# Mutations in a minibinder against a cyanophage beta-barrel protein

The target was the cyanophage outer membrane protein-like beta-barrel domain-containing protein.

Target sequence: MLRTIYAAAAFAIIGAPASFAGPYINAETNANWADKKYTNATTDVHVGYAGTNDTGKLSYYVQGGPAFVAVKDADTETRISGKAGASVALSEATDVYGEVSFLTGEEKEDFATGGKLGIKYNF

Starting binder: QFLFELVIVEMIIDANGDDAERVTVILFLGDEVLRVTYDKDDLDAEDVRRALANFVGDRGTVEVEFNDNGNLFIRRTWPLPQ

Predicted complex (target, then binder):
Amino acid sequence: MLRTIYAAAAFAIIGAPASFAGPYINAETNANWADKKYTNATTDVHVGYAGTNDTGKLSYYVQGGPAFVAVKDADTETRISGKAGASVALSEATDVYGEVSFLTGEEKEDFATGGKLGIKYNF
Amino acid sequence: QFLFELVIVEMIIDANGDDAERVTVILFLGDEVLRVTYDKDDLDAEDVRRALANFVGDRGTVEVEFNDNGNLFIRRTWPLPQ
Repeated sequence: MLRTIYAAAAFAIIGAPASFAGPYINAETNANWADKKYTNATTDVHVGYAGTNDTGKLSYYVQGGPAFVAVKDADTETRISGKAGASVALSEATDVYGEVSFLTGEEKEDFATGGKLGIKYNF
Repeated sequence: QFLFELVIVEMIIDANGDDAERVTVILFLGDEVLRVTYDKDDLDAEDVRRALANFVGDRGTVEVEFNDNGNLFIRRTWPLPQ
């Protein structure tokens, strides 16, 4: 059973965390409200690496590190999360990208996985 | 003085109480701290993005999104030396 989600957002935020290549740090918070009440937030603090192939048409990244899961009225828990993704420039106007991700659960054998696919159209 | 600025960046969402109406964003950059509190009903992603971008300057990128479904997304990325 999935305990925590990497829910696909309705807004098309492009998956690549940065435009620079090489090692990086990424900090990301996703906070949620339901029925106008705060329910939970997850903060990921990752070390990652991003690069491109020789032509620059393929971009990729991989990152991982602790994830701090805060649920209202509960102690914050530390888990491990990560993601990896790639983007391919099909033309000057069109990129296709994808990402896979994971987040460990409370018990060792539990973990959640997620994925994202998208198309970025540049005008 | 800023030898360790690459070690410290935290984005912390702090909701006061069970029915939080305020969001506090705290960003550490070396020994500098930005702390901004917004009413949730007045939260505008562009205002938050602008405040964070002004604080960060050229030391990285910041993305912010808040949607009507009650999801707040804040992401900061910066390169590591070596």

No experiment stands behind these structures or binding outcomes; all are predictions.

## Step 1: valine in place of Arg76

Predicted affinity went up sharply with valine in place of Arg76. The starting binder had no reliable placement, whereas Val76, in strand 5, paired backbone to backbone with the target's Ala27. Valine favors extended conformations, which probably helped the strands join. This variant became the parent sequence.

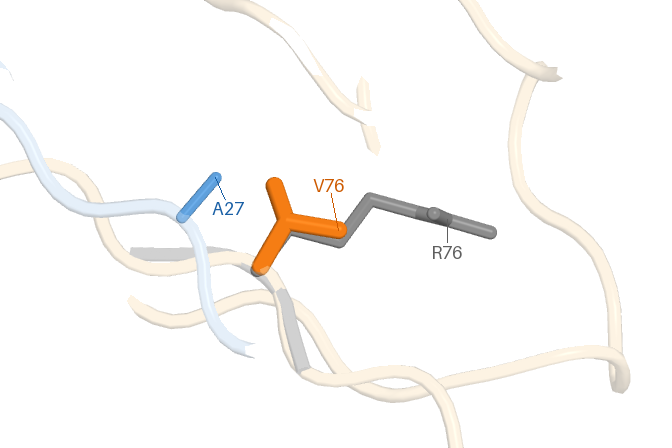
Valine (orange) in place of Arg76 (gray), with the target's Ala27 (blue). These views use one predicted model apiece and draw its polar contacts as dashes; some don't hold up in repeat predictions, and the text doesn't count them.

## Step 2: aspartate in place of Glu65, asparagine in place of Val76

With aspartate in place of Glu65 and asparagine in place of Val76, modelled affinity fell steeply. Glu65, in strand 4, had rested against the target's Ile14, and Val76 had paired with its Ala27; now the binder could not be placed with confidence. Both new residues are poor strand formers, so either could have been responsible. Neither was kept.

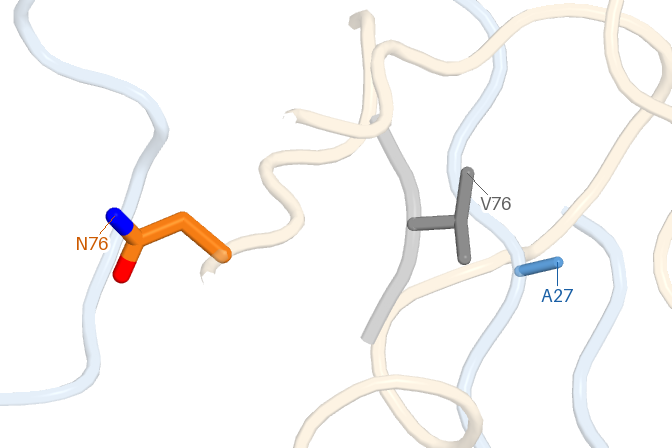
Asparagine in place of Val76, superimposed on the parent's pose, with the target's Ala27.

## Step 3: leucine in place of Ala15

Leucine in place of Ala15 had little expected effect on affinity. This loop position, previously without a stable partner, reached the target's Trp33 and Tyr38, but the binder's Asn71 lost a hydrogen bond to the target backbone. The changes may have cancelled, and alanine stayed.

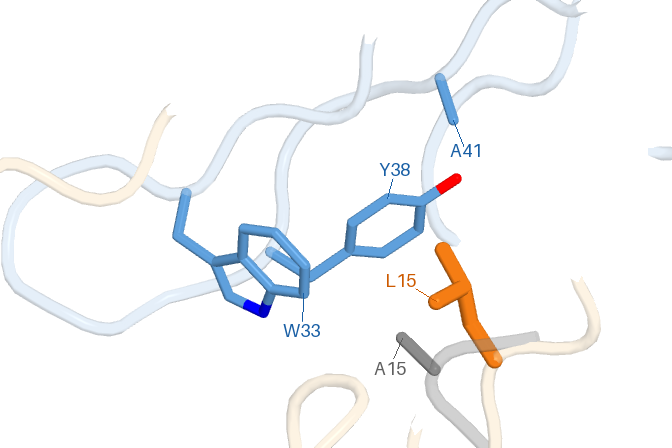
Leucine in place of Ala15, with the target's Trp33, Tyr38 and Ala41.

## Step 4: isoleucine in place of Phe66

With isoleucine in place of Phe66, computed affinity increased. The phenylalanine, in strand 4, had only grazed the target's Trp33, and isoleucine made no lasting contact, so the benefit was probably indirect. Among other rearrangements, the binder's Asn71 settled against the target's Asn32 and switched its hydrogen bond from the backbone of Ala31 to that of Trp33. This became the parent sequence.

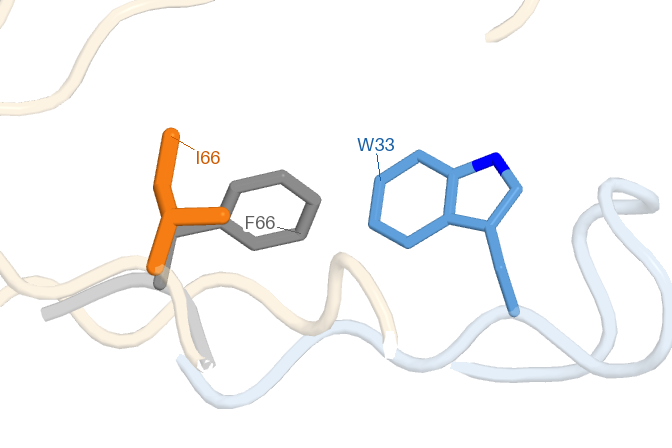
Isoleucine in place of Phe66, with the target's Trp33.

## Step 5: valine in place of Arg75

The binder with valine in place of Arg75 was predicted to grip less tightly. Arg75, in strand 5, had lain against the target's Pro17 and formed a salt bridge with its Glu28, despite the like charge of nearby Lys83. Valine kept only packing against Glu28, plausibly leaving that carboxylate short of a polar partner. The mutation was dropped.

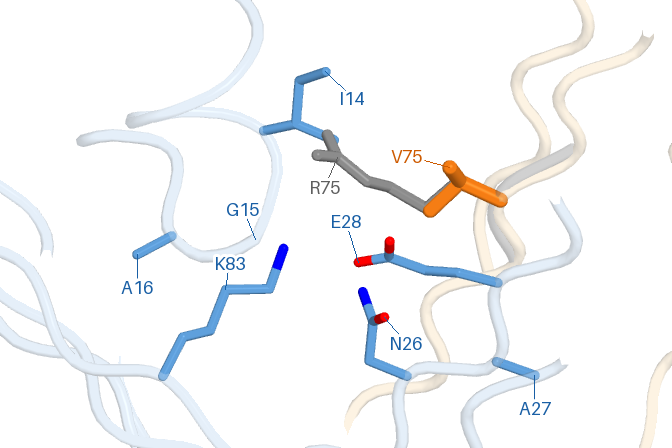
Valine in place of Arg75, with target residues including Asn26, Glu28 and Lys83.

## Step 6: methionine in place of Leu72

The binding prediction for methionine in place of Leu72 was essentially unchanged. Both hydrophobic residues supported the backbone pairing of strand 5 with the target's Ala31, although hydrogen bonds shifted elsewhere. Leucine stayed.

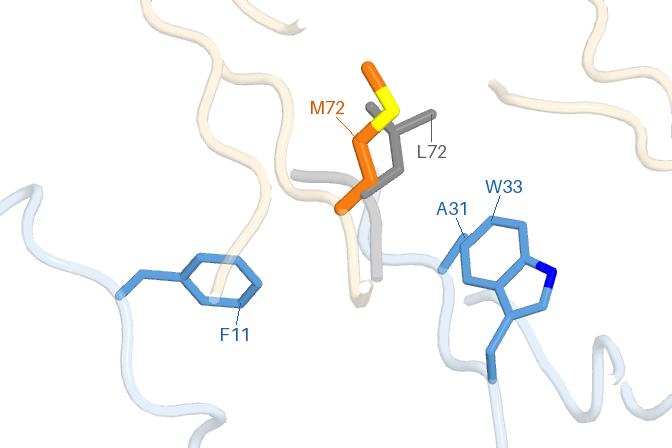
Methionine in place of Leu72, with the target's Phe11, Ala31 and Trp33.

## Step 7: threonine in place of Glu65

Predicted affinity stayed about the same with threonine in place of Glu65. Glutamate had packed against the target's Ala12 and Ile13, while the shorter threonine merely brushed Ala12, suggesting that this packing mattered little. The parent sequence stood.

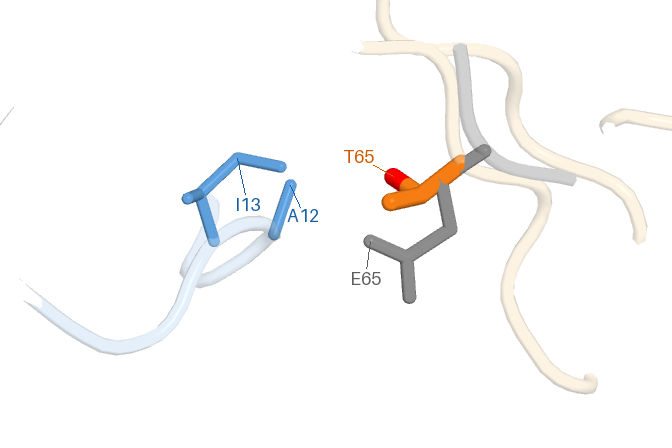
Threonine in place of Glu65, with the target's Ala12 and Ile13.

## Step 8: arginine in place of Glu63

With arginine in place of Glu63, modelled affinity held steady. This strand 4 position skimmed the target's Ile13 before, and Ile13 and Ile14 afterwards, apparently too peripheral for charge reversal to matter. Glutamate was retained.

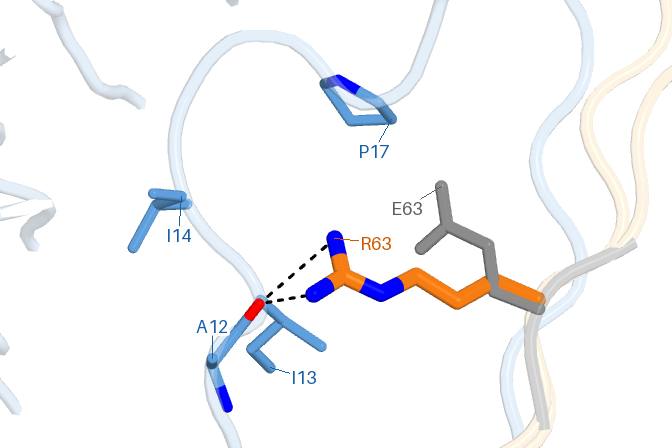
Arginine in place of Glu63, with the target's Ala12, Ile13, Ile14 and Pro17.

## Step 9: isoleucine in place of Trp78

The expected effect of isoleucine in place of Trp78 was negligible. Either residue joined strand 5 to the target's Ile25 through the backbone, so the indole ring seemed dispensable. The mutation was not carried forward.

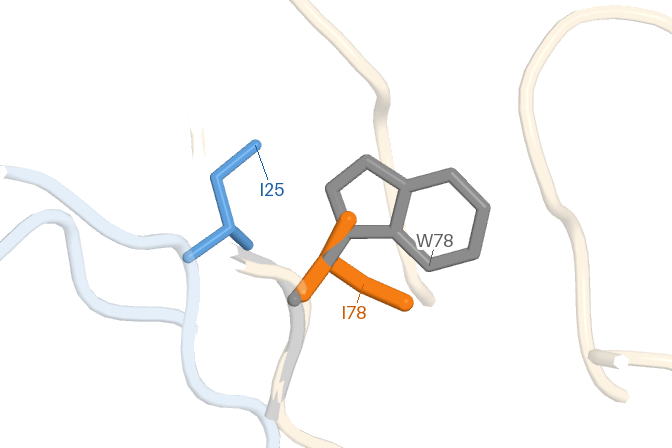
Isoleucine in place of Trp78, with the target's Ile25.

## Step 10: methionine in place of Asn71

As a result of putting methionine in place of Asn71, computed affinity decreased. The asparagine, in strand 5, had hydrogen-bonded to the target's Asn32 and Trp33 backbone; methionine made only glancing contact with Ala31 and Asn32. Losing the side-chain amide was the likely cost, and asparagine stayed.

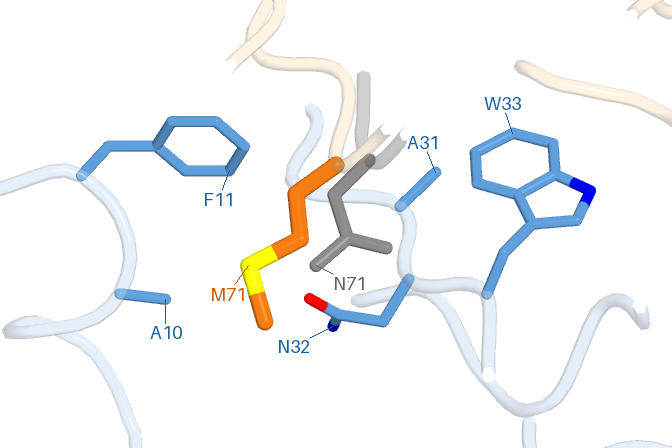
Methionine in place of Asn71, with target residues including Ala31, Asn32 and Trp33.

## Step 11: histidine in place of Val9

The form with histidine in place of Val9 was predicted to hold on about as tightly. Valine's backbone, in strand 1, had hydrogen-bonded to the target's Thr29 and Thr43, whereas histidine found no consistent partner. New contacts from the binder's Glu65, Asn67 and Arg75 may have compensated. Valine remained.

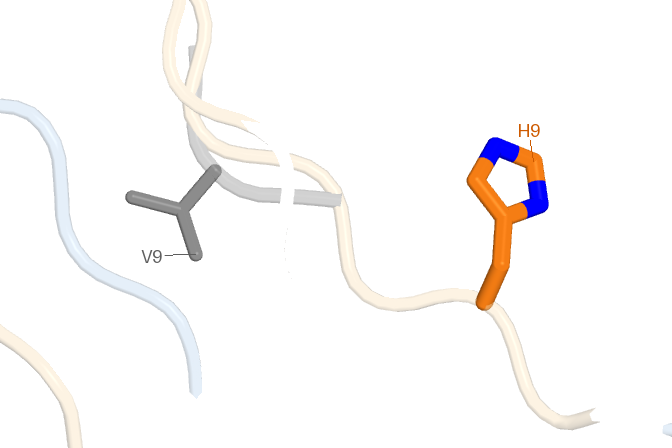
Histidine in place of Val9, with the parent superimposed on the new pose and no target residue near enough to draw.

## Step 12: lysine in place of Ile13

For lysine in place of the binder's Ile13, the predicted change in binding was minimal. This strand 1 position gave up its packing against the target's Trp33 and Tyr38, perhaps offset by new contacts from the binder's Leu3 and Phe4. The parent sequence was kept.

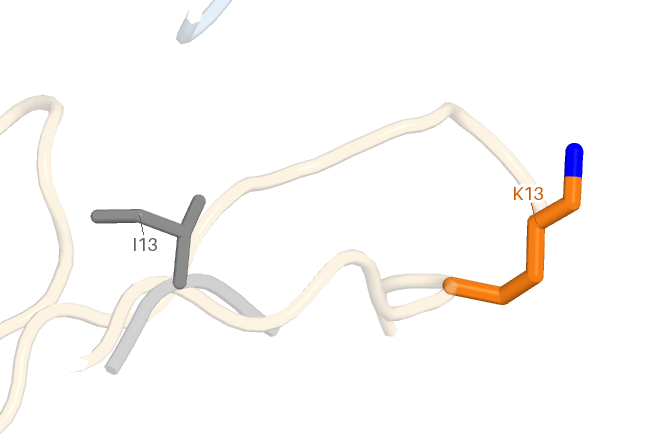
Lysine in place of Ile13, with the parent superimposed on the new pose and no target residue near enough to draw.

## Step 13: valine in place of Trp78

Predicted affinity stayed level with valine in place of Trp78. The backbone bond to the target's Ile25 survived again, supporting the idea that side-chain size mattered little here. Tryptophan stayed.

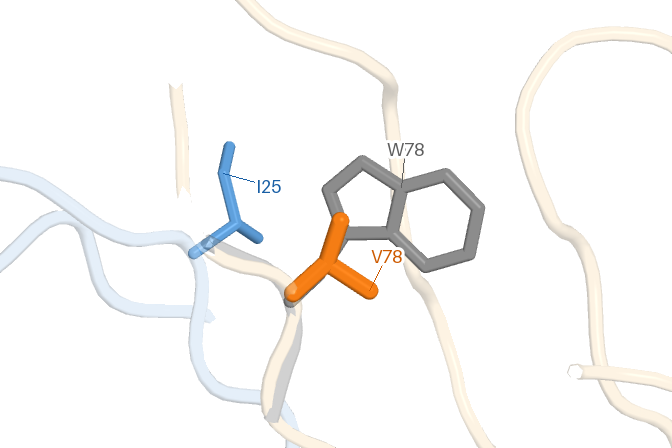
Valine in place of Trp78, with the target's Ile25.

## Step 14: histidine in place of Ile74

With histidine in place of Ile74, modelled affinity fell sharply. Histidine kept the strand 5 backbone bond to the target's Thr29 and even added packing there, so local contacts did not explain the drop. Farther away, the binder's Glu21 lost hydrogen bonds to the target's Trp33 and Tyr38, possibly because the polar ring disturbed the binder's sheet. The mutation was discarded.

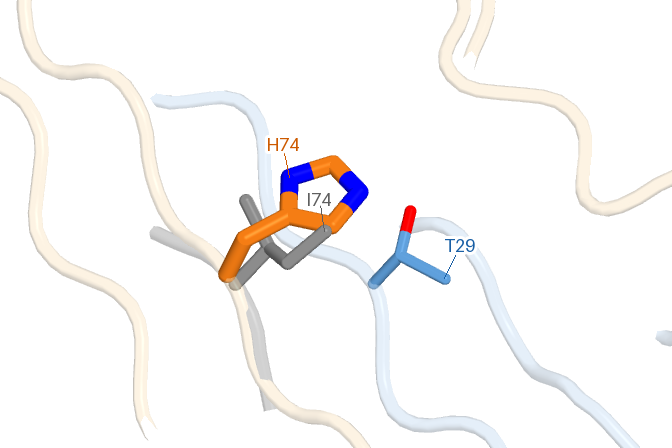
Histidine in place of Ile74, with the target's Thr29.

## Step 15: valine in place of Ile13, lysine in place of Leu72

Valine in place of Ile13 together with lysine in place of Leu72 was strongly detrimental to predicted affinity. Ile13 had leaned on the target's Trp33 and Tyr38, and Leu72 had paired with its Ala31; the variant had no dependable binding mode. Since position 13 had tolerated a harsher change, the charge at 72 was the likelier cause, though it was never tested alone. Neither mutation was kept.

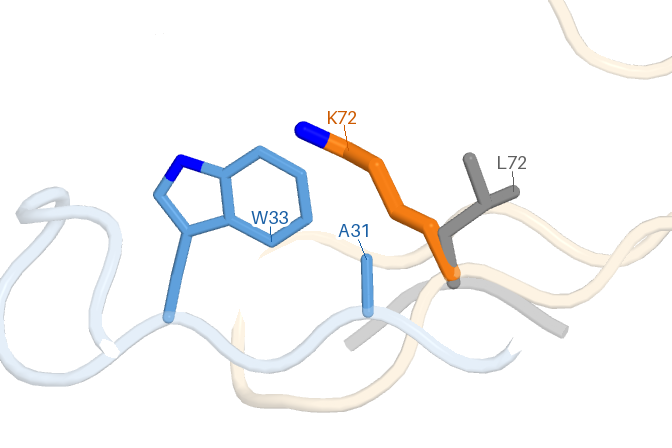
Lysine in place of Leu72, with the target's Ala31 and Trp33.

## Step 16: aspartate in place of Met11, serine in place of Arg75

With aspartate in place of Met11 and serine in place of Arg75, computed affinity increased. Position 11, in strand 1, exchanged packing against the target's Thr29 and Ala31 for a salt bridge with its Lys72. Ser75 replaced arginine's salt bridge with hydrogen bonds to the target's Asn26 and Glu28, and removed the positive charge near its Lys83. The binder also shifted, bringing its Leu3 and Phe4 into contact, and neither mutation could be credited alone. Both were kept.

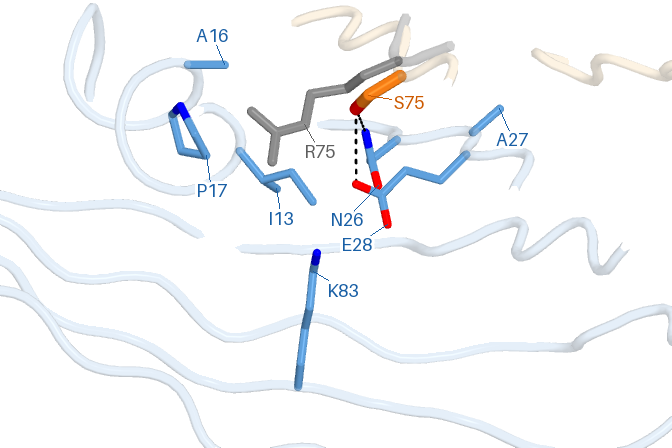
Serine in place of Arg75, with target residues including Asn26, Glu28 and Lys83.

## The resulting binder and what the predictions favored

The best design carried Asp11, Ile66, Ser75 and Val76, and was predicted to bind far better than the start.

Final sequence: QFLFELVIVEDIIDANGDDAERVTVILFLGDEVLRVTYDKDDLDAEDVRRALANFVGDRGTVEVEINDNGNLFISVTWPLPQ

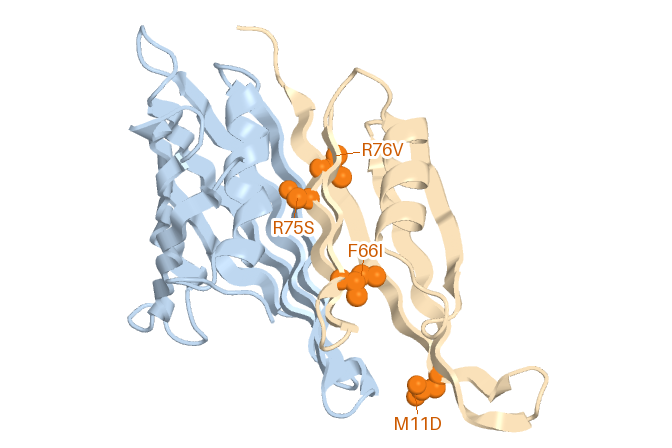
The final complex, with the target pale blue, the binder pale orange and side chains that differ from the start as orange spheres.

Above all, the predictions favored strand pairing, with binder positions 72, 74, 76, 78 and 80 bonded to the backbone of the target's Ala31, Thr29, Ala27, Ile25 and Pro23. Hydrophobic side chains suited this row: leucine or methionine at 72, isoleucine at 74, valine at 76, and a range of sizes at 78.

Alongside it, they favored polar partners for polar target residues: asparagine at 71 for Asn32 and, as a pair, serine at 75 for Asn26 and Glu28 with aspartate at 11 for Lys72. Isoleucine was preferred to phenylalanine at 66, while the binder's Leu3, Phe4 and Val9 supplied flanking packing.

The choices to avoid were histidine at 74, arginine at 76 and probably other polar or charged residues in the pairing row, along with hydrophobic replacements at 71 and 75.